# Changing a nanobody's interface with a MarR family regulator

The target is a DNA-binding MarR family transcriptional regulator from Hyphomicrobiales, possibly a single domain of it.

Target sequence: MSHPCFCILLRQAARKTSSVYDNALAPLGINVAQFSTLRKIRRAGSISLTELAHLSELDRSTMGRNVKVLQRMGLIEPAVSDDHRETSVTLTAEGRDLVERGGPLWDQAQEEIEAKLGEDGVEQLQSLLRSLD

Starting nanobody, numbered sequentially along the chain: EVQLVESGGGVVQPGGSLRLSCAASGSLLSNAVLAWYRQAPGKQRELVALIFPDGYTRSADSVKGRFTISRVNAKDTVYLQMNSLRPEDTALYYCYMNARIGSGYEEYWGQGTLVTVSS

This is the structural model for those sequences.
């Protein structure tokens, strides 16, 4: 039998796994991509949009739009910057609190994925991704 | 099409109270972040209060203790109870929703309801 298109197959895998996380995070009103962005900001303390886009493998304009949504939800705010040519952001108190509340929900999703894949499946997934480098 | 419809604005004397309502179509509130924003003449739009799906709320310092946001998901409605109103609370008040649509989130704004606090 011929293989399905590998791009389509991988996109299906991404949709299935993201759905697990997004459902777990629904009590917070955000998806896993947004939660991941907030965690990157927390780890950095304060970070430019350029660096945040780089870490997220997104272009600067896409990150700018994503950041504005998070600002409108009260989760991030502009940070004091020594370079007026770059916009930097930091978490609000509400954003830090949301990341804390999200930890257990994210852990639930991790456990669900681990259970679905099994120990060998988790190892194989990481190996496959390295092979596509 | 998703619409947000505000109501409850009006003219009130200082020290008075108003209750704003925002009705959302489509039963989207259960997993939505909801907020009230306001814009006074000559000023930028500012956040007044937020409520998250898990019930966590936040209010701006300028209204803390006087304004309370709440939601009733069964009615697809978010409320802003405004007490001890002051002239500086005069503004156009907007309902905001960030709601889950399929696998993503979409933002919605109402057209606003005017609150005037005058003696």
């Amino acid at each position: 039998m011929s293989h399905p298109c590998f791009c389509i197959l991988l996109r299906q895998a991404a949709r299935k796994t993201s759905s697990v996380y997004d459902n777990a995070l629904a009590p917070l009103g955000i998806n896993v991509a947004q939660f991941s962005t907030l965690r990157k900001i927390r780890r950095a303390g304060s970070i430019s949009l350029t660096e945040l886009a780089h870490l997220s493998e997104l272009d600067r304009s896409t990150m700018g739009r994503n950041v504005k949504v998070l600002q409108r939800m009260g989760l991030i705010e502009p940070a004091v910057s020594d370079d007026h040519r770059e916009t930097s952001v930091t978490l609000t108190a509400e954003g830090r609190d949301l990341v804390e509340r999200g930890g257990p929900l994210w852990d639930q999703a991790q456990e669900e994925i681990e259970a679905k894949l099994g120990e060998d499946g988790v190892e194989q997934l990481q190996s496959l991704l390295r092979s596509l480098d | 099409e998703v619409q947000l419809v505000e109501s409850g604005g009006g003219v009130v004397q200082p020290g008075g109270s108003l209750r704003l309502s925002c009705a959302a179509s489509g039963s989207l509130l259960s997993n939505a972040v909801l907020a009230w924003y306001r814009q006074a003449p000559g000023k930028q739009r500012e956040l007044v209060a937020l409520i998250f799906p898990d019930g966590y709320t936040r209010s701006a310092d300028s209204v803390k203790g006087r304004f309370t946001i709440s939601r009733v998901n069964a009615k697809d409605t978010v409320y802003l109870q405004m007490n001890s109103l002051r002239p500086e609370d005069t503004a156009l008040y907007y309902c905001y929703m960030n709601a889950r649509i399929g696998s993503g989130y979409e933002e919605y704004w109402g057209q606003g309801t005017l609150v005037t606090v005058s003696s």

Every structure and binding effect here is computed; none has been measured.

## 1. D54I and R58T

In CDR2, binder D54 rests against target P27, shares a backbone hydrogen bond with it, and forms a salt bridge with target R101. Binder R58 pairs with target E94.

It seems that D54I and R58T together are very unfavorable to predicted binding, so the starting design remains the baseline. The mutant cannot be placed reliably. Losing both salt bridges may be responsible, but neither change is isolated.

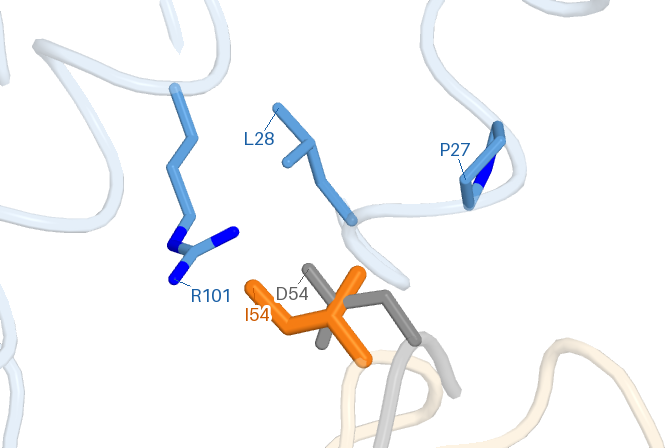
Binder D54I near target P27, L28 and R101, with the old side chain gray, the new one orange and target residues blue. These views use one predicted model apiece and draw its polar contacts as dashes; some don't hold up in repeat predictions, and the text doesn't count them.

## 2. F52L

Binder F52, in CDR2, lies against target L75 and L98.

For F52L, predicted binding points sharply downward. Leucine only grazes target P27, L28, L98 and R101, and binder N98 loses target M73. In these surroundings, the smaller side chain probably underfills the hydrophobic patch.

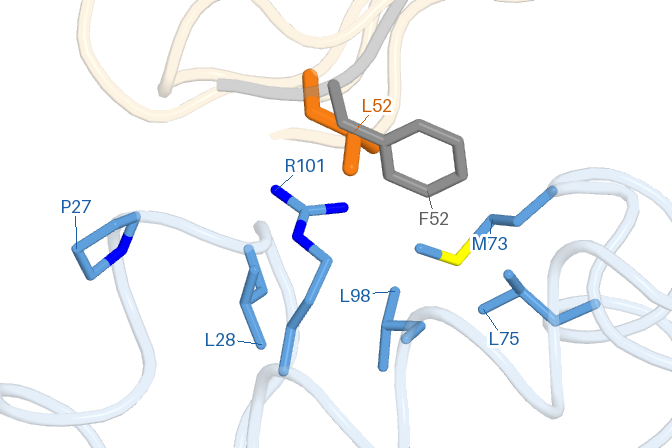
Binder F52L with target P27, L28, M73, L75, L98 and R101.

## 3. N31T and D54L

Binder N31, in CDR1, brushes target A26 and G29, while binder D54 holds target P27 and R101.

With N31T and D54L, the binder is expected to engage the target far less readily. No dependable pose emerges. Leucine cannot make D54's salt bridge, a plausible cost, though N31T could contribute.

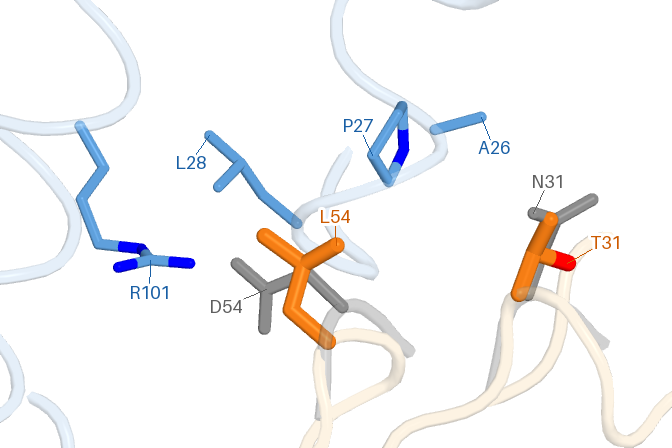
Binder D54L and N31T near target A26, P27, L28 and R101.

## 4. N31F and Y96P

Binder N31 skims target A26 and G29, and binder Y96, at the base of CDR3, leans on target R72.

This pair appears highly unfavorable to modelled binding, and the pose becomes uncertain. Proline could distort the strand leading into CDR3, or phenylalanine could crowd the interface edge.

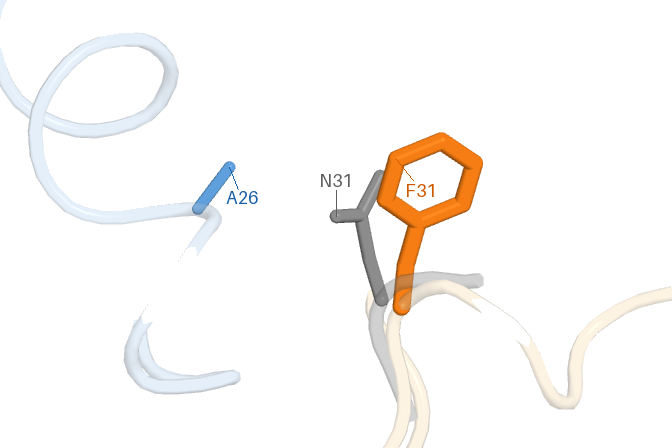
Binder N31F beside target A26.

## 5. Y56E

Binder Y56, in CDR2, lies across target E94, D97 and R101.

The predicted direction for Y56E is steeply down. Glutamate still touches target R101 but sits near the like-charged D97, so repulsion is a likely cause. CDR3 contacts shift too: binder R100 and Y105 lose their hydrogen bonds to target N23 and I30, respectively.

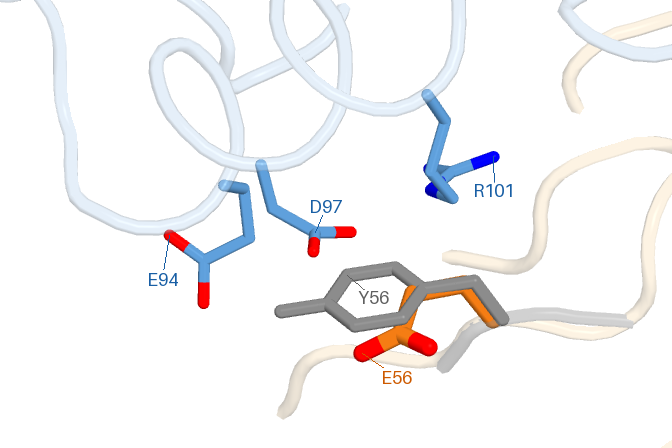
Binder Y56E with target E94, D97 and R101.

## 6. V33D

Binder V33, in CDR1, sits against target G29 and M73.

Carrying V33D, the nanobody is predicted to bind much less readily. The model finds no convincing placement, perhaps because burying a charge beside methionine is costly.

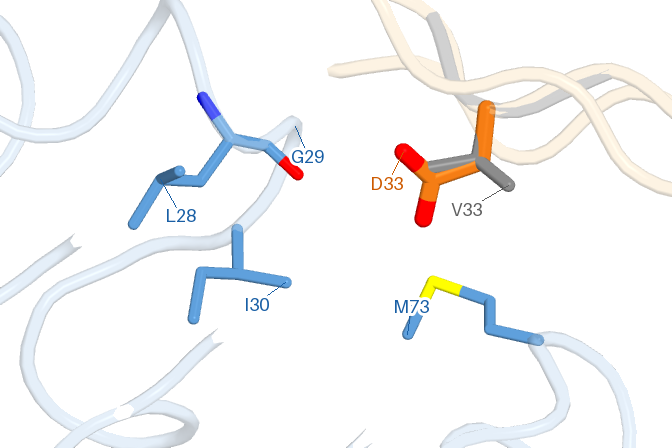
Binder V33D, overlaid on the baseline pose, with target L28, G29, I30 and M73.

## 7. Y56F and Y96F

Both binder tyrosines lose their hydroxyls. Y56 contacts target E94, D97 and R101, and Y96 contacts target R72.

The two changes look unfavorable to predicted binding. F56 keeps target D97 and R101 but loses E94, and F96 makes no lasting contact. The hydroxyls may suit these charged surroundings, though either loss could dominate.

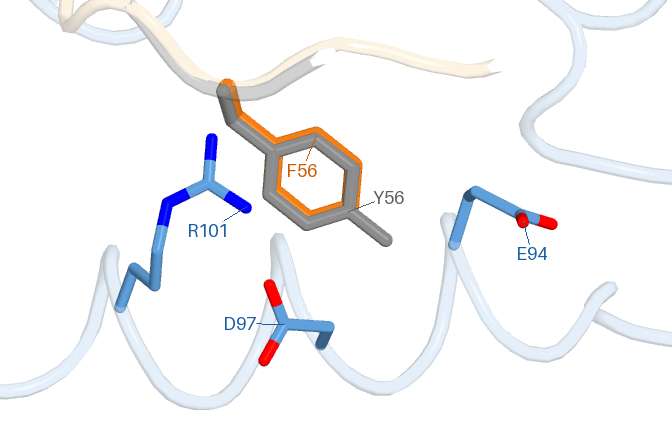
Binder Y56F with target E94, D97 and R101.

## 8. N31G

Binder N31 has only glancing contact with target A26 and G29.

For N31G, predicted binding moves upward, and this mutant becomes the baseline. Glycine merely brushes target G29, so the contacts don't explain the gain. Its backbone freedom might help CDR1 settle.

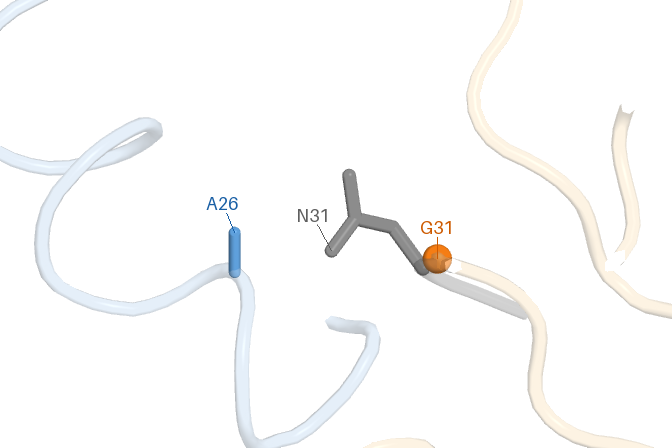
Binder N31G beside target A26.

## 9. L50Y

Binder L50, in CDR2, rests on target M73.

With L50Y, the binder is expected to attach far less readily, and no trustworthy pose is found. The ring may be too bulky for a site that fits leucine.

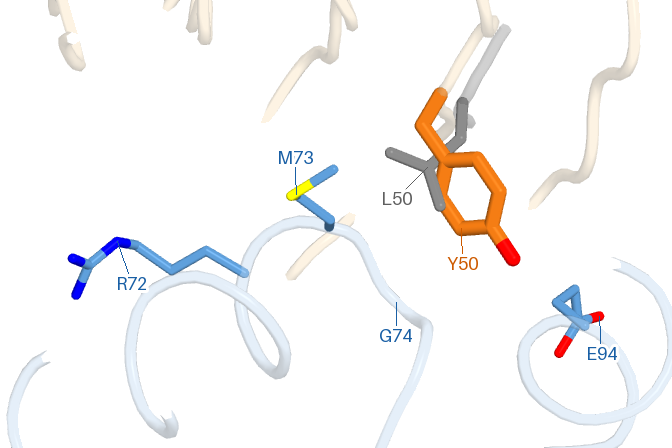
Binder L50Y with target R72, M73, G74 and E94.

## 10. L50E and P53E

Binder L50 meets target M73, while binder P53, also in CDR2, nestles against target P27, L28 and G29.

The double glutamate seems strongly unfavorable to computed binding. Its placement is unresolved. Both changes bring charge to largely nonpolar surfaces, and removing proline may also loosen the loop.

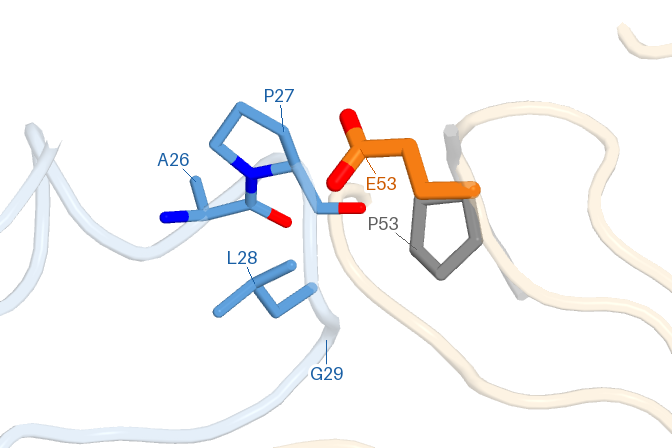
Binder P53E, overlaid on the baseline pose, with target A26, P27, L28 and G29.

## 11. Y96Q and Y105W

Binder Y96 contacts target R72. Binder Y105, in CDR3, covers target G29, I30 and N31 and hydrogen-bonds to the I30 backbone.

Predicted binding for this pair heads far downward, with no reliable pose. Glutamine gives up the ring against target R72, and tryptophan adds bulk while removing a hydroxyl; either could matter.

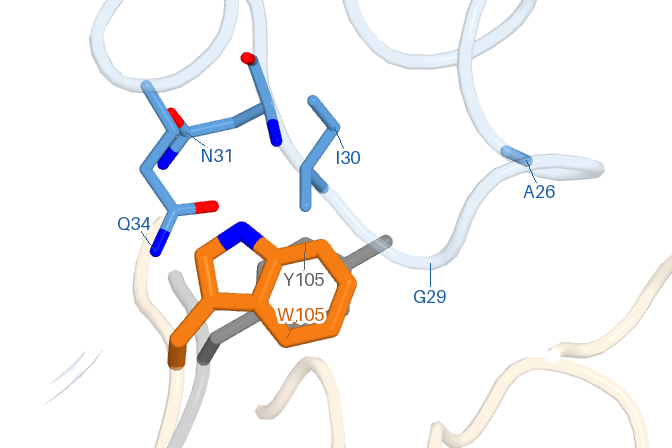
Binder Y105W, overlaid on the baseline pose, with target A26, G29, I30, N31 and Q34.

## 12. Y56H and R58N

Binder Y56 spans target E94, D97 and R101, and binder R58 forms a salt bridge with E94.

With Y56H and R58N, the nanobody is predicted to bind more readily, and both join N31G in the baseline. H56 hydrogen-bonds to target D97 and stays against R101, while N58 only grazes E94. A compact polar ring may suit this mixed-charge patch, though the credit cannot be divided. The E94 salt bridge looks dispensable here.

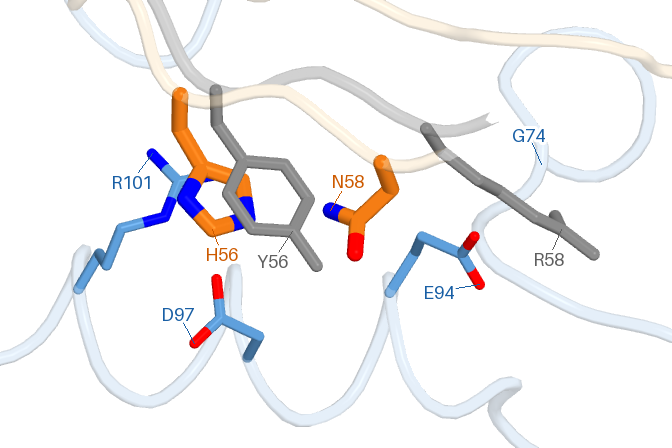
Binder Y56H and R58N with target G74, E94, D97 and R101.

## 13. N98S and R100N

In CDR3, binder N98 touches target M73, and binder R100 hydrogen-bonds to target N23.

These changes appear very unfavorable to predicted binding. S98 retains target M73, while N100 contacts target I30 and N31, hydrogen-bonding to the latter. Losing arginine's reach to N23 may be the cost, but serine could share the blame.

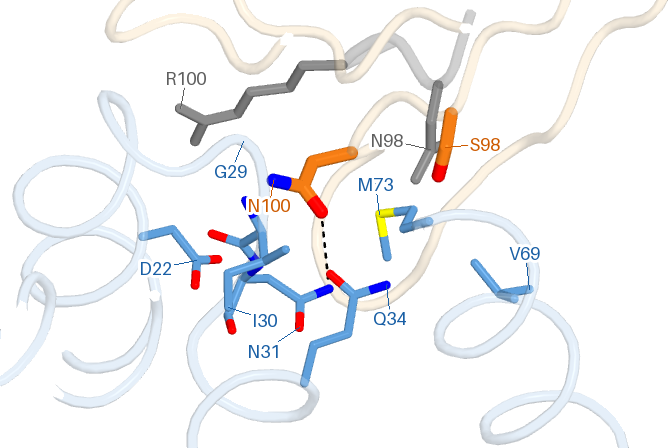
Binder R100N and N98S with target D22, G29, I30, N31, Q34, V69 and M73.

## 14. N98Q

Binder N98 sits against target M73.

For N98Q, predicted binding shows essentially no movement, and the baseline keeps asparagine. Glutamine retains target M73 and adds hydrogen bonds to target Q34 and the G29 backbone, while binder E107 loses its packing against target R72. The new bonds may simply replace bonds to water.

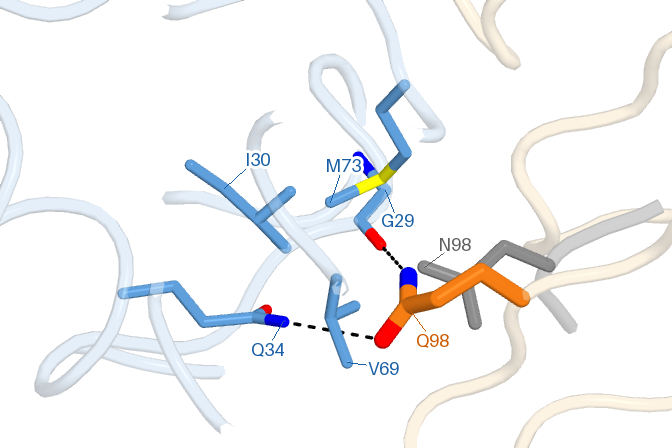
Binder N98Q with target G29, I30, Q34, V69 and M73.

## 15. V33S and F52L

Binder V33 contacts target G29 and M73, and binder F52 contacts target L75 and L98.

With V33S and F52L, the binder is expected to engage more readily, and both enter the baseline. S33 lightly touches target L28, G29 and M73; L52 skims target P27, L28, M73, L98 and R101. Binder H56 moves its hydrogen bond from target D97 to R101, and binder N98 loses target M73.

These contacts don't explain the gain. F52L alone was predicted to be much worse, so its effect apparently depends on V33S, the changes adopted since, or both.

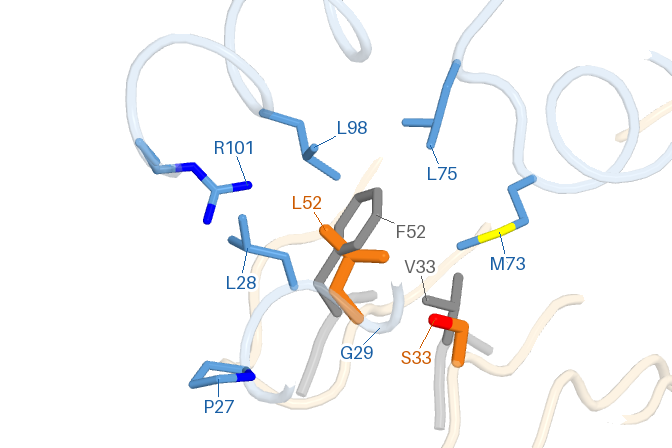
Binder F52L and V33S with target P27, L28, G29, M73, L75, L98 and R101.

## 16. L29F and H56G

Binder L29, in CDR1, has no persistent target contact. Binder H56 lies against target R101 and hydrogen-bonds to it.

This combination seems highly unfavorable to modelled binding. Neither new residue holds the target, and binder P53 loses target L28. Removing histidine's ring is the more obvious explanation, although F29 could disturb CDR1.

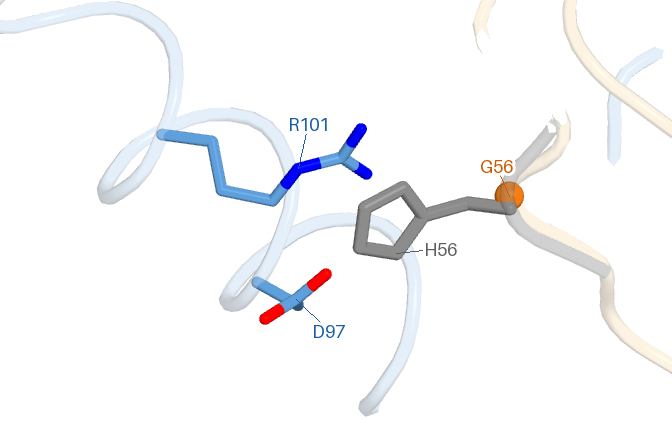
Binder H56G near target D97 and R101.

## 17. L50M and E107D

Binder L50 contacts target M73. Binder E107, in CDR3, rests against target V69 and R72, forming a salt bridge with R72.

The predicted trend for this pair is sharply downward, so the baseline stands. M50 still meets target M73, and D107 keeps the salt bridge but loses the packing. Aspartate may be too short, or methionine too flexible.

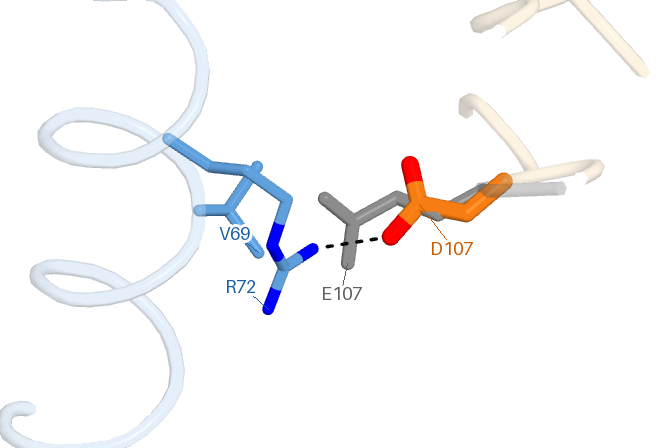
Binder E107D with target V69 and R72.

## What the target wants

The best design carries N31G, V33S, F52L, Y56H and R58N. It has a confidently modelled interface and is predicted to bind far better than the start.

Final sequence: EVQLVESGGGVVQPGGSLRLSCAASGSLLSGASLAWYRQAPGKQRELVALILPDGHTNSADSVKGRFTISRVNAKDTVYLQMNSLRPEDTALYYCYMNARIGSGYEEYWGQGTLVTVSS

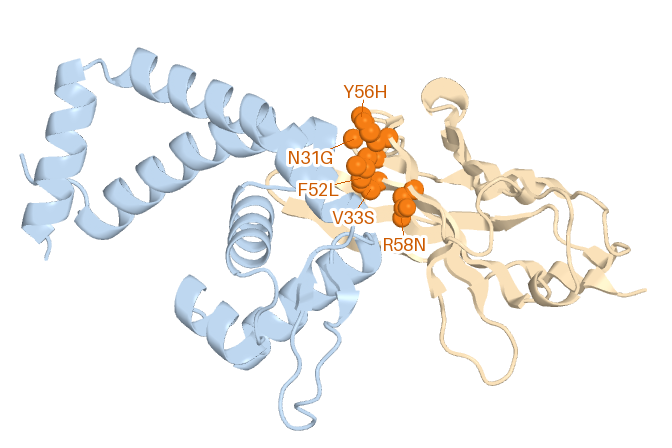
The final complex, with the target pale blue, the binder pale orange and side chains that differ from the start as orange spheres.

In CDR2, the predictions favor leucine at binder 50 against target M73, proline at 53 against target P27 to G29, and aspartate at 54 to pair with target R101. A polar ring suits binder 56, also beside R101, while asparagine suffices at 58 beside target E94.

Elsewhere, they favor keeping binder Y37, Y96 and E107 around target R72, binder R100 reaching target N23, and binder Y105 over target G29 to N31. Much of this rests on paired changes, and Y37 was never varied.

Glycine is favored at binder 31, and S33 and L52 are best kept together in their final setting. The predictions argue against acidic residues at binder 33 or 56, a bulky ring at 50 and, less certainly, a hydrophobic replacement for D54.